# Design review: a minibinder against bacterial methylmalonyl-CoA epimerase

Target, methylmalonyl-CoA epimerase: MFGRIDHIGVAVEDIDAAIELYRDGFGMELAHRETVESQGVEAVLLDVGDGHVELLAPLGPDTPVGKYLAKNGTGLHHVAYAVDDIDSALEKIAAAGIQLIDSEPRVGIRDSRVAFLHPRSTGGVLTEIVEPAGGH

Starting binder, 63 residues: YTREQVDALFDEAIAIARDLPPEFSTPVAYYYAALGGSTDPEDVKTIKALVAFLKAELAKLNQ

Computed backbone of the complex, before any changes:
Amino acid sequence: MFGRIDHIGVAVEDIDAAIELYRDGFGMELAHRETVESQGVEAVLLDVGDGHVELLAPLGPDTPVGKYLAKNGTGLHHVAYAVDDIDSALEKIAAAGIQLIDSEPRVGIRDSRVAFLHPRSTGGVLTEIVEPAGGH
Amino acid sequence: YTREQVDALFDEAIAIARDLPPEFSTPVAYYYAALGGSTDPEDVKTIKALVAFLKAELAKLNQ
């Protein structure tokens, strides 16, 4: 079902300090930086092999990641697994009794198709399923 | 609030988000990552505000 880890999401307070650690300290290449107002975050992707580290910094305290940091501090926020066919994967996941947040795939970054699983069915870990954009 | 009551609020948020444009599901998922499992009254207030926000967005689409 899953071919690889597509990315891990890491909640951080200071996006610039986190970039200094991952890009300059670990030598990861910064692939993308974007402010996503609808989600209340600034997101940064850093390449690691064929996957990514996704840094998430809140745009304010009254945002989902802002609340995450207030409750949990900095740390691992979510994991995303890559699949070849997200429709087939979601059918198998649902048939196994695993609950979904997204009942159908939605458009993610770089024209991917994505869906979140319900953390109560995944041991409390927010889990994302990603079908990378087709063709390449 | 009980764990079950909080779970029901998140279930309601998820159901409303499914009737909204797809970008609304990410905030719901992220709020669950932050506050899932909490019965703290301030956290429940935030979850209720999320549900109210989603209902208002759905009402705008139905006008």

The target site combines a largely hydrophobic surface (Pro64, Ile101, Phe116, Pro119, Leu126) with charged residues such as Lys71, Asp102, Arg106 and Glu128. The binder's second helix makes most of the contacts, supported by its first helix, a loop and its third helix. All structures and binding outcomes here are computed, not measured.

## 1. Thr26→Arg

Bottom line on Thr26→Arg: predicted binding is essentially unaffected. In helix 2, arginine keeps threonine's packing against target Gln39 and Phe116 and adds a salt bridge to Glu128. Target Arg106 trades hydrogen bonds with binder positions 25 and 26 for backbone bonds at 17 and 18. Gains and losses may cancel, and the starting design remains the current lead.

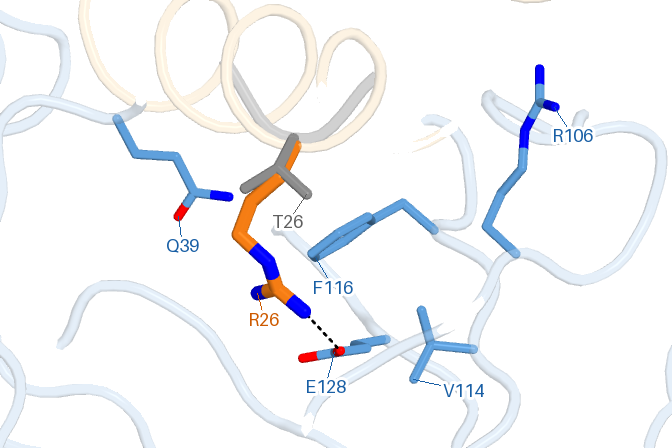
Thr26→Arg near target Gln39, Arg106, Phe116 and Glu128, with the old side chain gray, the new one orange and target residues blue. The close-ups each come from a single predicted structure, whose polar contacts are dashed; the description keeps to bonds found in a majority of the models.

## 2. Arg18→Gln/Tyr31→Leu

The Arg18→Gln/Tyr31→Leu mutant is predicted to engage the target less strongly than the current lead does. In helix 1, glutamine keeps arginine's hydrogen bond to the target backbone at Ile101 but loses the one at Leu100. In helix 2, leucine touches target Lys67, whereas tyrosine covers Thr63 and Pro64. Either loss could be responsible.

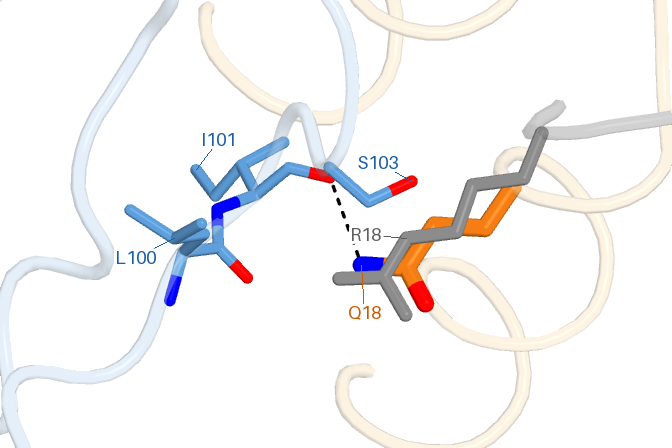
Arg18→Gln beside target Leu100, Ile101 and Ser103.

## 3. Tyr30→Val/Ala33→Ile

Relative to the current lead, Tyr30→Val/Ala33→Ile makes the modelled interaction far weaker. The mutant cannot be placed reliably on the target. In the lead, binder Tyr30 rests against target Leu56, Pro64, His77, His78, Phe116 and Leu126, while binder Ala33 shares His77 and Leu126. Lost ring packing, crowding at position 33 and the poor helix propensity of β-branched residues are all plausible causes.

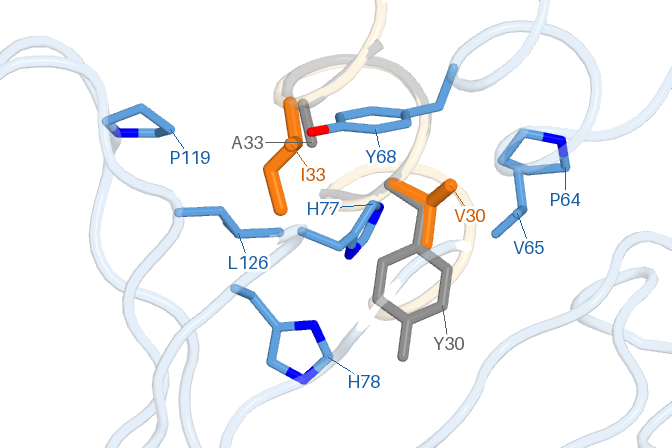
Tyr30→Val/Ala33→Ile overlaid on the earlier design's pose, near target Pro64, His77, His78 and Leu126.

## 4. Arg3→Met/Tyr30→His

Bottom line on Arg3→Met/Tyr30→His: computed binding is about the same, so the lead stands. Binder position 3, in helix 1, makes no lasting target contact with either residue. Histidine keeps tyrosine's packing on target Pro64, His77 and Phe116 while losing the rest, which suggests that a smaller ring can suffice.

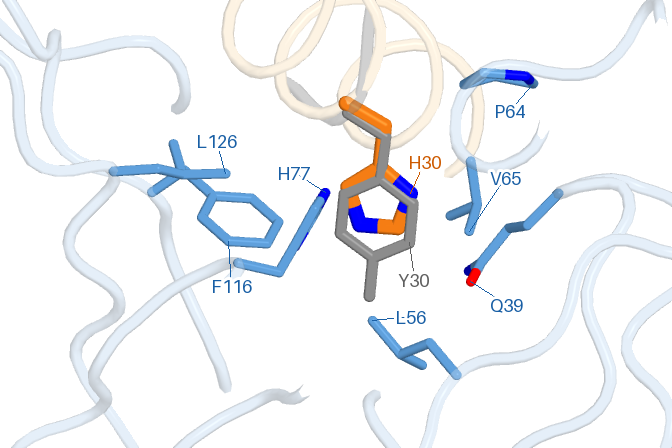
Tyr30→His among target Leu56, Pro64, His77, Phe116 and Leu126.

## 5. Ser38→Trp

The Ser38→Trp mutant is expected to engage the target about as strongly as the current lead does, and is not kept. This binder loop residue exchanges a hydrogen bond to target Lys71 for packing against it, and binder Asp40 gains a salt bridge to the same lysine. Reduced packing by binder Thr26 and Tyr30 may offset these gains.

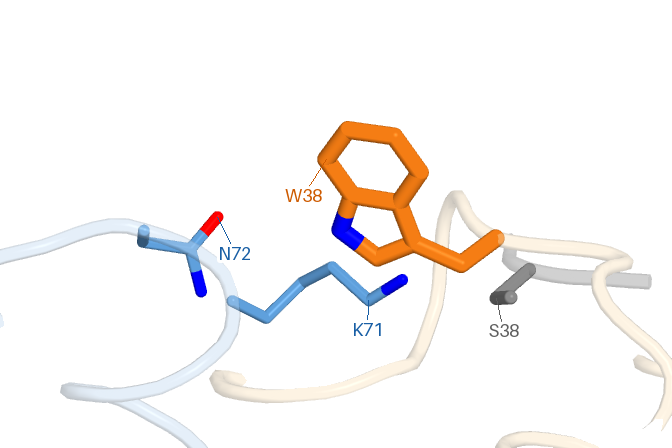
Ser38→Trp beside target Lys71 and Asn72.

## 6. Tyr31→Ser

Relative to the current lead, Tyr31→Ser makes the predicted interaction weaker. No dependable bound arrangement emerges, so the new contacts are unknown. Serine is probably too small to replace the ring lying against target Thr63 and Pro64.

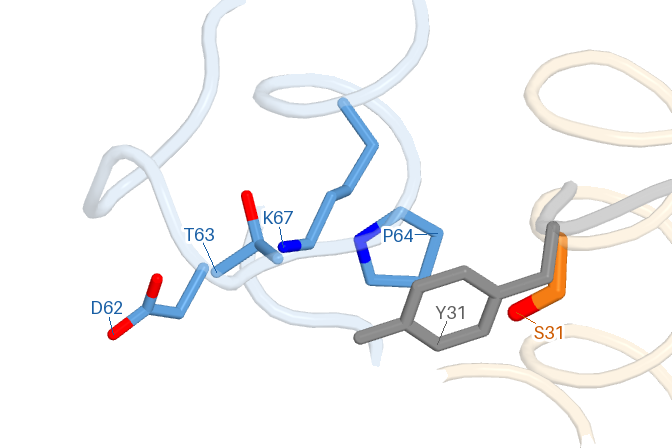
Tyr31→Ser near target Asp62, Thr63, Pro64 and Lys67.

## 7. Ile14→Leu/Tyr31→Met

Bottom line on Ile14→Leu/Tyr31→Met: poorer predicted binding. Leucine preserves helix 1's contact with target Ile101, while methionine keeps target Pro64 but trades Thr63 for Lys67. Binder Arg18 also loses its hold on target Leu100 and Ser103. The result fits a preference for tyrosine at 31, although the substitutions are not separated.

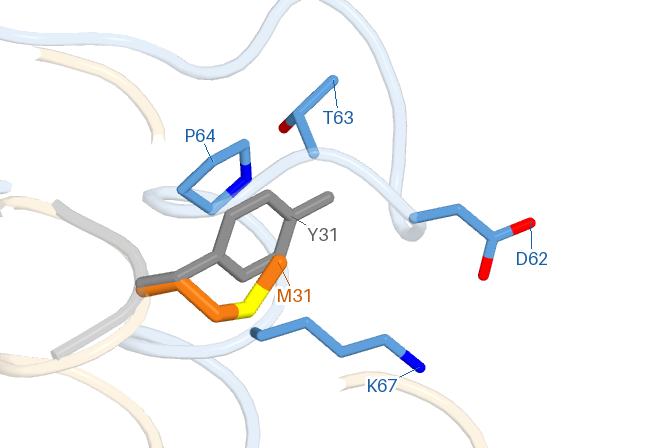
Tyr31→Met near target Thr63, Pro64 and Lys67.

## 8. Arg18→Tyr/Thr26→Asp

The Arg18→Tyr/Thr26→Asp mutant is modelled as engaging the target far less strongly than the current lead does. Its placement is uncertain, so any explanation is tentative. Tyrosine may fail to reproduce arginine's hydrogen bonds to the target backbone, and aspartate could repel target Glu128.

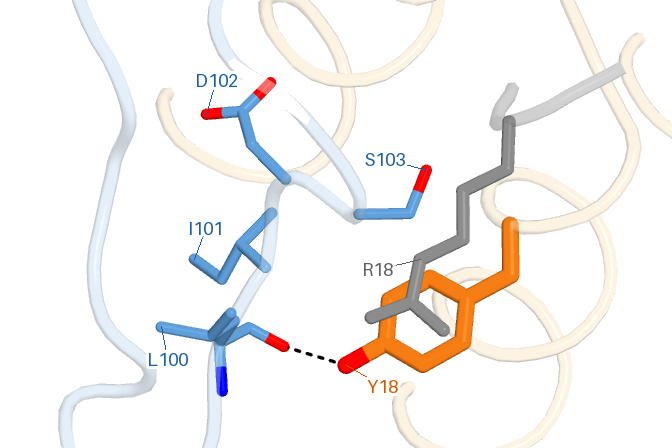
Arg18→Tyr beside target Leu100, Ile101, Asp102 and Ser103.

## 9. Tyr32→Leu

Relative to the current lead, Tyr32→Leu makes the computed interaction stronger, and this mutant becomes the lead. In helix 2, leucine retains tyrosine's contacts with target His118 and Pro119 and also reaches Ile101. A compact aliphatic side chain seems to fit this patch better. Meanwhile, target Arg106 loses its hydrogen bond to binder Thr26 and gains bonds to the backbone of binder Ala17 and Leu20.

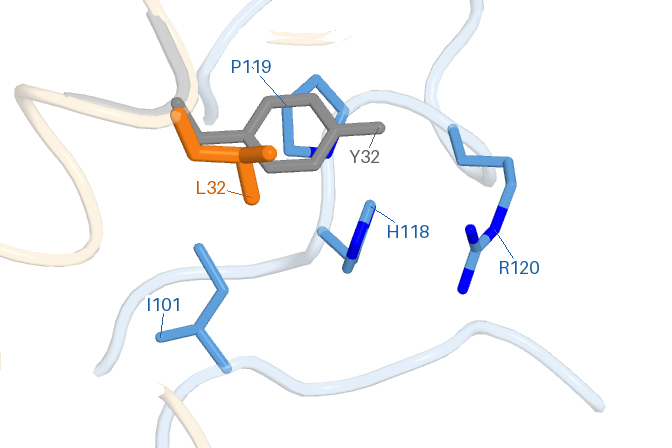
Tyr32→Leu among target Ile101, His118, Pro119 and Arg120.

## 10. Ala15→Glu/Leu32→Tyr

Bottom line on Ala15→Glu/Leu32→Tyr: poorer modelled binding. Binder position 15, in helix 1, has no persistent target contact either way. With tyrosine back, position 32 no longer reaches target Ile101. The new backbone bonds to target Arg106 disappear, as does a salt bridge between binder Asp7 and target Arg120. The reversion is the likelier cause.

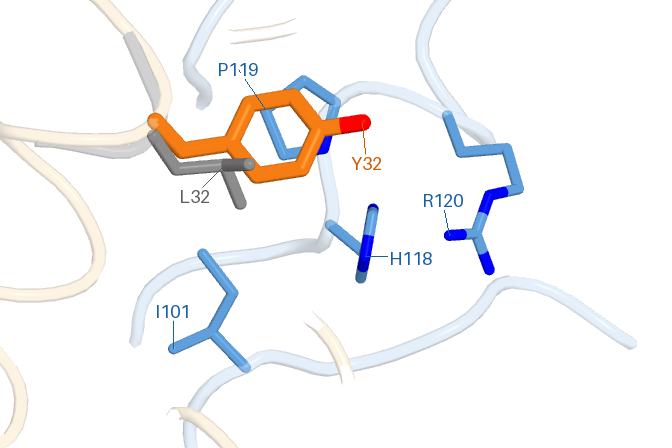
Leu32→Tyr near target Ile101, His118, Pro119 and Arg120.

## 11. Ala29→Tyr

The Ala29→Tyr mutant is predicted to engage the target less strongly than the current lead does. This helix 2 alanine sits against target Phe116 and Leu126. Tyrosine gives up Leu126, reaches Ile101 and hydrogen-bonds to Asp102. However, binder Ser25 loses its own bond to Asp102, and binder Arg18 loses target Leu100 and Ser103, suggesting that the bulky ring displaces useful neighbours.

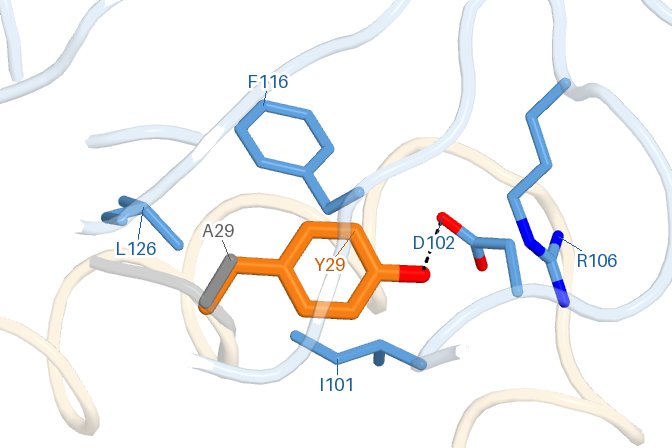
Ala29→Tyr among target Ile101, Asp102, Phe116 and Leu126.

## 12. Ala17→Ser/Thr26→Arg

Relative to the current lead, Ala17→Ser/Thr26→Arg makes the predicted interaction stronger, and both substitutions carry forward. Arginine again keeps the packing on target Gln39 and Phe116 and pairs with Glu128. In helix 1, serine only grazes target Arg106, which swaps a backbone hydrogen bond at binder position 17 for one at Pro21. Thr26→Arg alone is neutral in the starting design, so the gain may depend on binder Ser17, Leu32 or both.

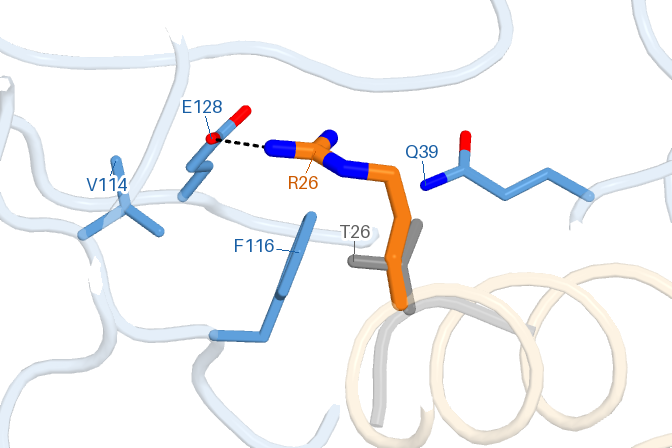
Thr26→Arg near target Gln39, Val114, Phe116 and Glu128.

## 13. Leu32→Tyr

Bottom line on Leu32→Tyr: much poorer computed binding. Tyrosine keeps target His118 and Pro119 but again loses Ile101, and binder Leu35 comes away from target Lys71. Made alone, the reversion isolates leucine's value, which plausibly lies in spanning all three target residues.

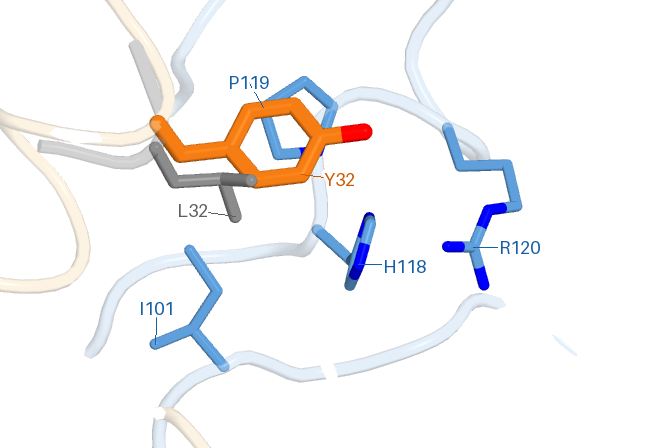
Leu32→Tyr beside target Ile101, His118 and Pro119.

## 14. Arg18→Leu/Ala34→Leu

The Arg18→Leu/Ala34→Leu mutant is expected to engage the target far less strongly than the current lead does. A leucine side chain at 18 cannot donate hydrogen bonds, and those to the backbone of target Leu100 and Ile101 vanish. In helix 2, binder Leu34 keeps alanine's contacts with target Lys67 and Tyr68 and adds Lys71. The lost bonds are the clearer suspect, though bulk at 34 may contribute.

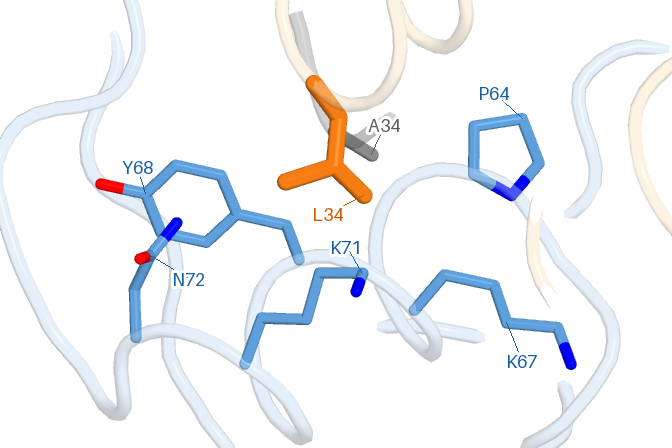
Ala34→Leu near target Lys67, Tyr68 and Lys71.

## 15. Pro27→Lys/Ser38→Trp

Relative to the current lead, Pro27→Lys/Ser38→Trp makes the modelled interaction stronger, and both substitutions are kept. In helix 2, proline simply rests against target Gln39. Lysine hydrogen-bonds to that residue through its backbone and also bonds to the backbone of the target's Ser38, while binder Glu23 gains contacts with both. Tryptophan packs against target Lys71, which serine now scarcely reaches. Its earlier neutral result points toward the lysine substitution, without isolating it.

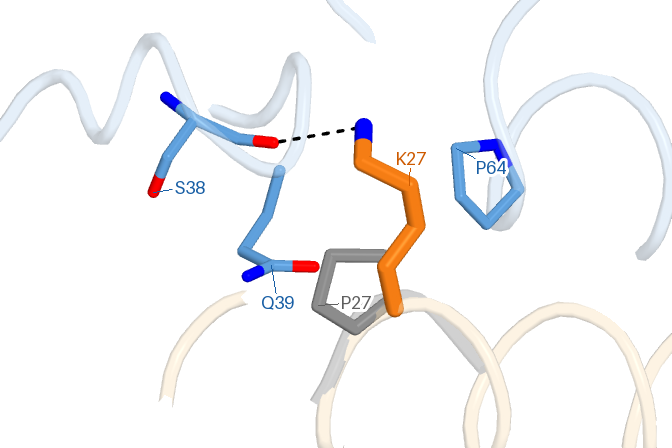
Pro27→Lys beside target Ser38, Gln39 and Pro64.

## 16. Tyr31→Phe

Bottom line on Tyr31→Phe: poorer predicted binding. Phenylalanine keeps target Thr63 and Pro64 and adds Lys67, so its own contacts do not explain the decline. Binder Ala34 and Leu35 both lose target Lys67, and Leu35 also loses Lys71, hinting that removing the hydroxyl changes how helix 2 sits.

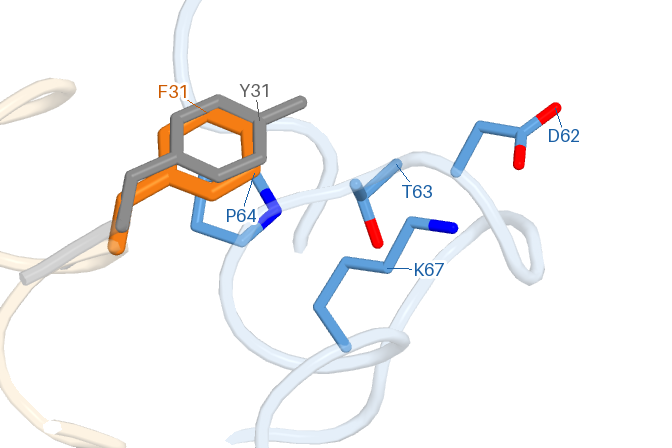
Tyr31→Phe near target Asp62, Thr63, Pro64 and Lys67.

## 17. Trp38→Asp

The Trp38→Asp mutant is computed to engage the target about as strongly as the current lead does, so tryptophan stays. Aspartate replaces packing against target Lys71 with a salt bridge, but binder Asp40 loses its own bridge to that lysine. One charge pair apparently stands in for another.

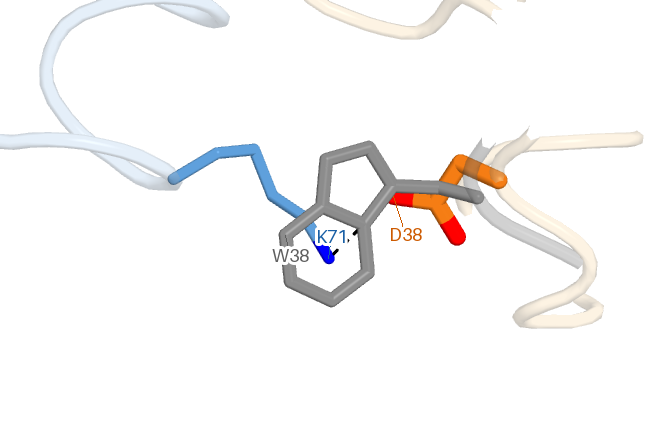
Trp38→Asp beside target Lys71.

## 18. Asp43→Ser

Relative to the current lead, Asp43→Ser makes the predicted interaction neither clearly stronger nor weaker, and is not adopted. This helix 3 position exchanges its salt bridge with target Lys71 for a hydrogen bond. New hydrogen bonds from binder Ala34 and Trp38 to target Asn72 may compensate.

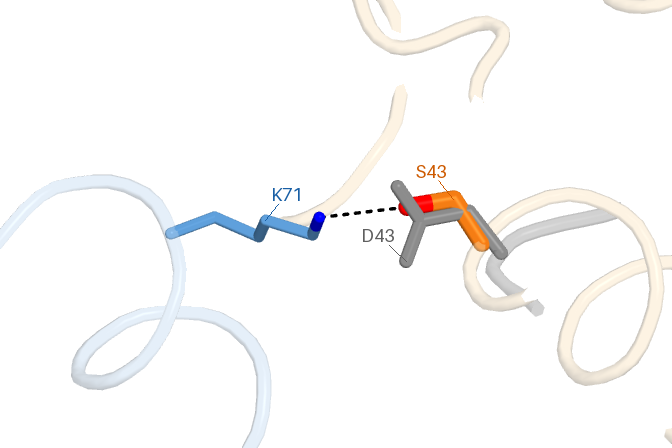
Asp43→Ser beside target Lys71.

## The final design

The best design overall is mutant 15: YTREQVDALFDEAIAISRDLPPEFSRKVAYYLAALGGWTDPEDVKTIKALVAFLKAELAKLNQ

It carries Ala17→Ser/Thr26→Arg/Pro27→Lys/Tyr32→Leu/Ser38→Trp. Its interface is modelled with confidence, and it is predicted to bind far better than the starting design.

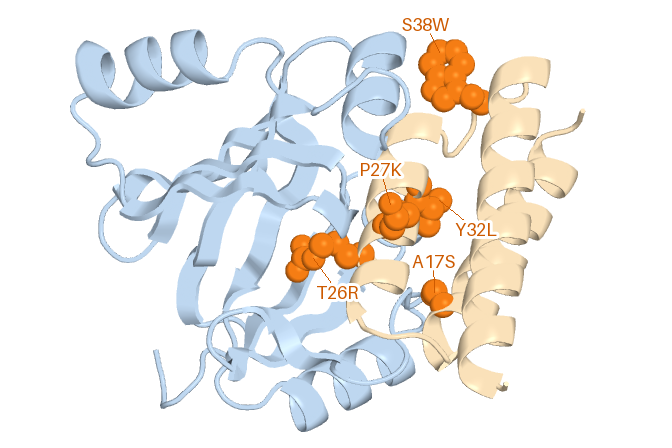
The final complex, with the target pale blue, the binder pale orange and side chains that differ from the start as orange spheres.

## What this target wants from a binder

The predictions favor an interface carried by binder helix 2. Position 32 prefers leucine to tyrosine against target Ile101, His118 and Pro119. Position 31 prefers tyrosine against target Thr63 and Pro64, where even phenylalanine falls short. Position 30 appears to suit a ring, either tyrosine or histidine, and position 29 does better with alanine than tyrosine. Alanine is also the safer choice at 33 and 34, though that evidence comes from paired substitutions.

Around this core, the predictions favor long, basic binder side chains: Arg18 reaching the backbone of target Leu100 and Ile101, Arg26 pairing with target Glu128, and Lys27 bonding to target Ser38 and Gln39. These preferences also rest on double mutants. Binder positions 38 and 43, facing target Lys71, tolerate different chemistries.

The models argue against replacing binder Arg18 or Tyr31 and against tyrosine at 29 or 32. More tentatively, they disfavor an acid at 26 and β-branched residues at 30 and 33 together.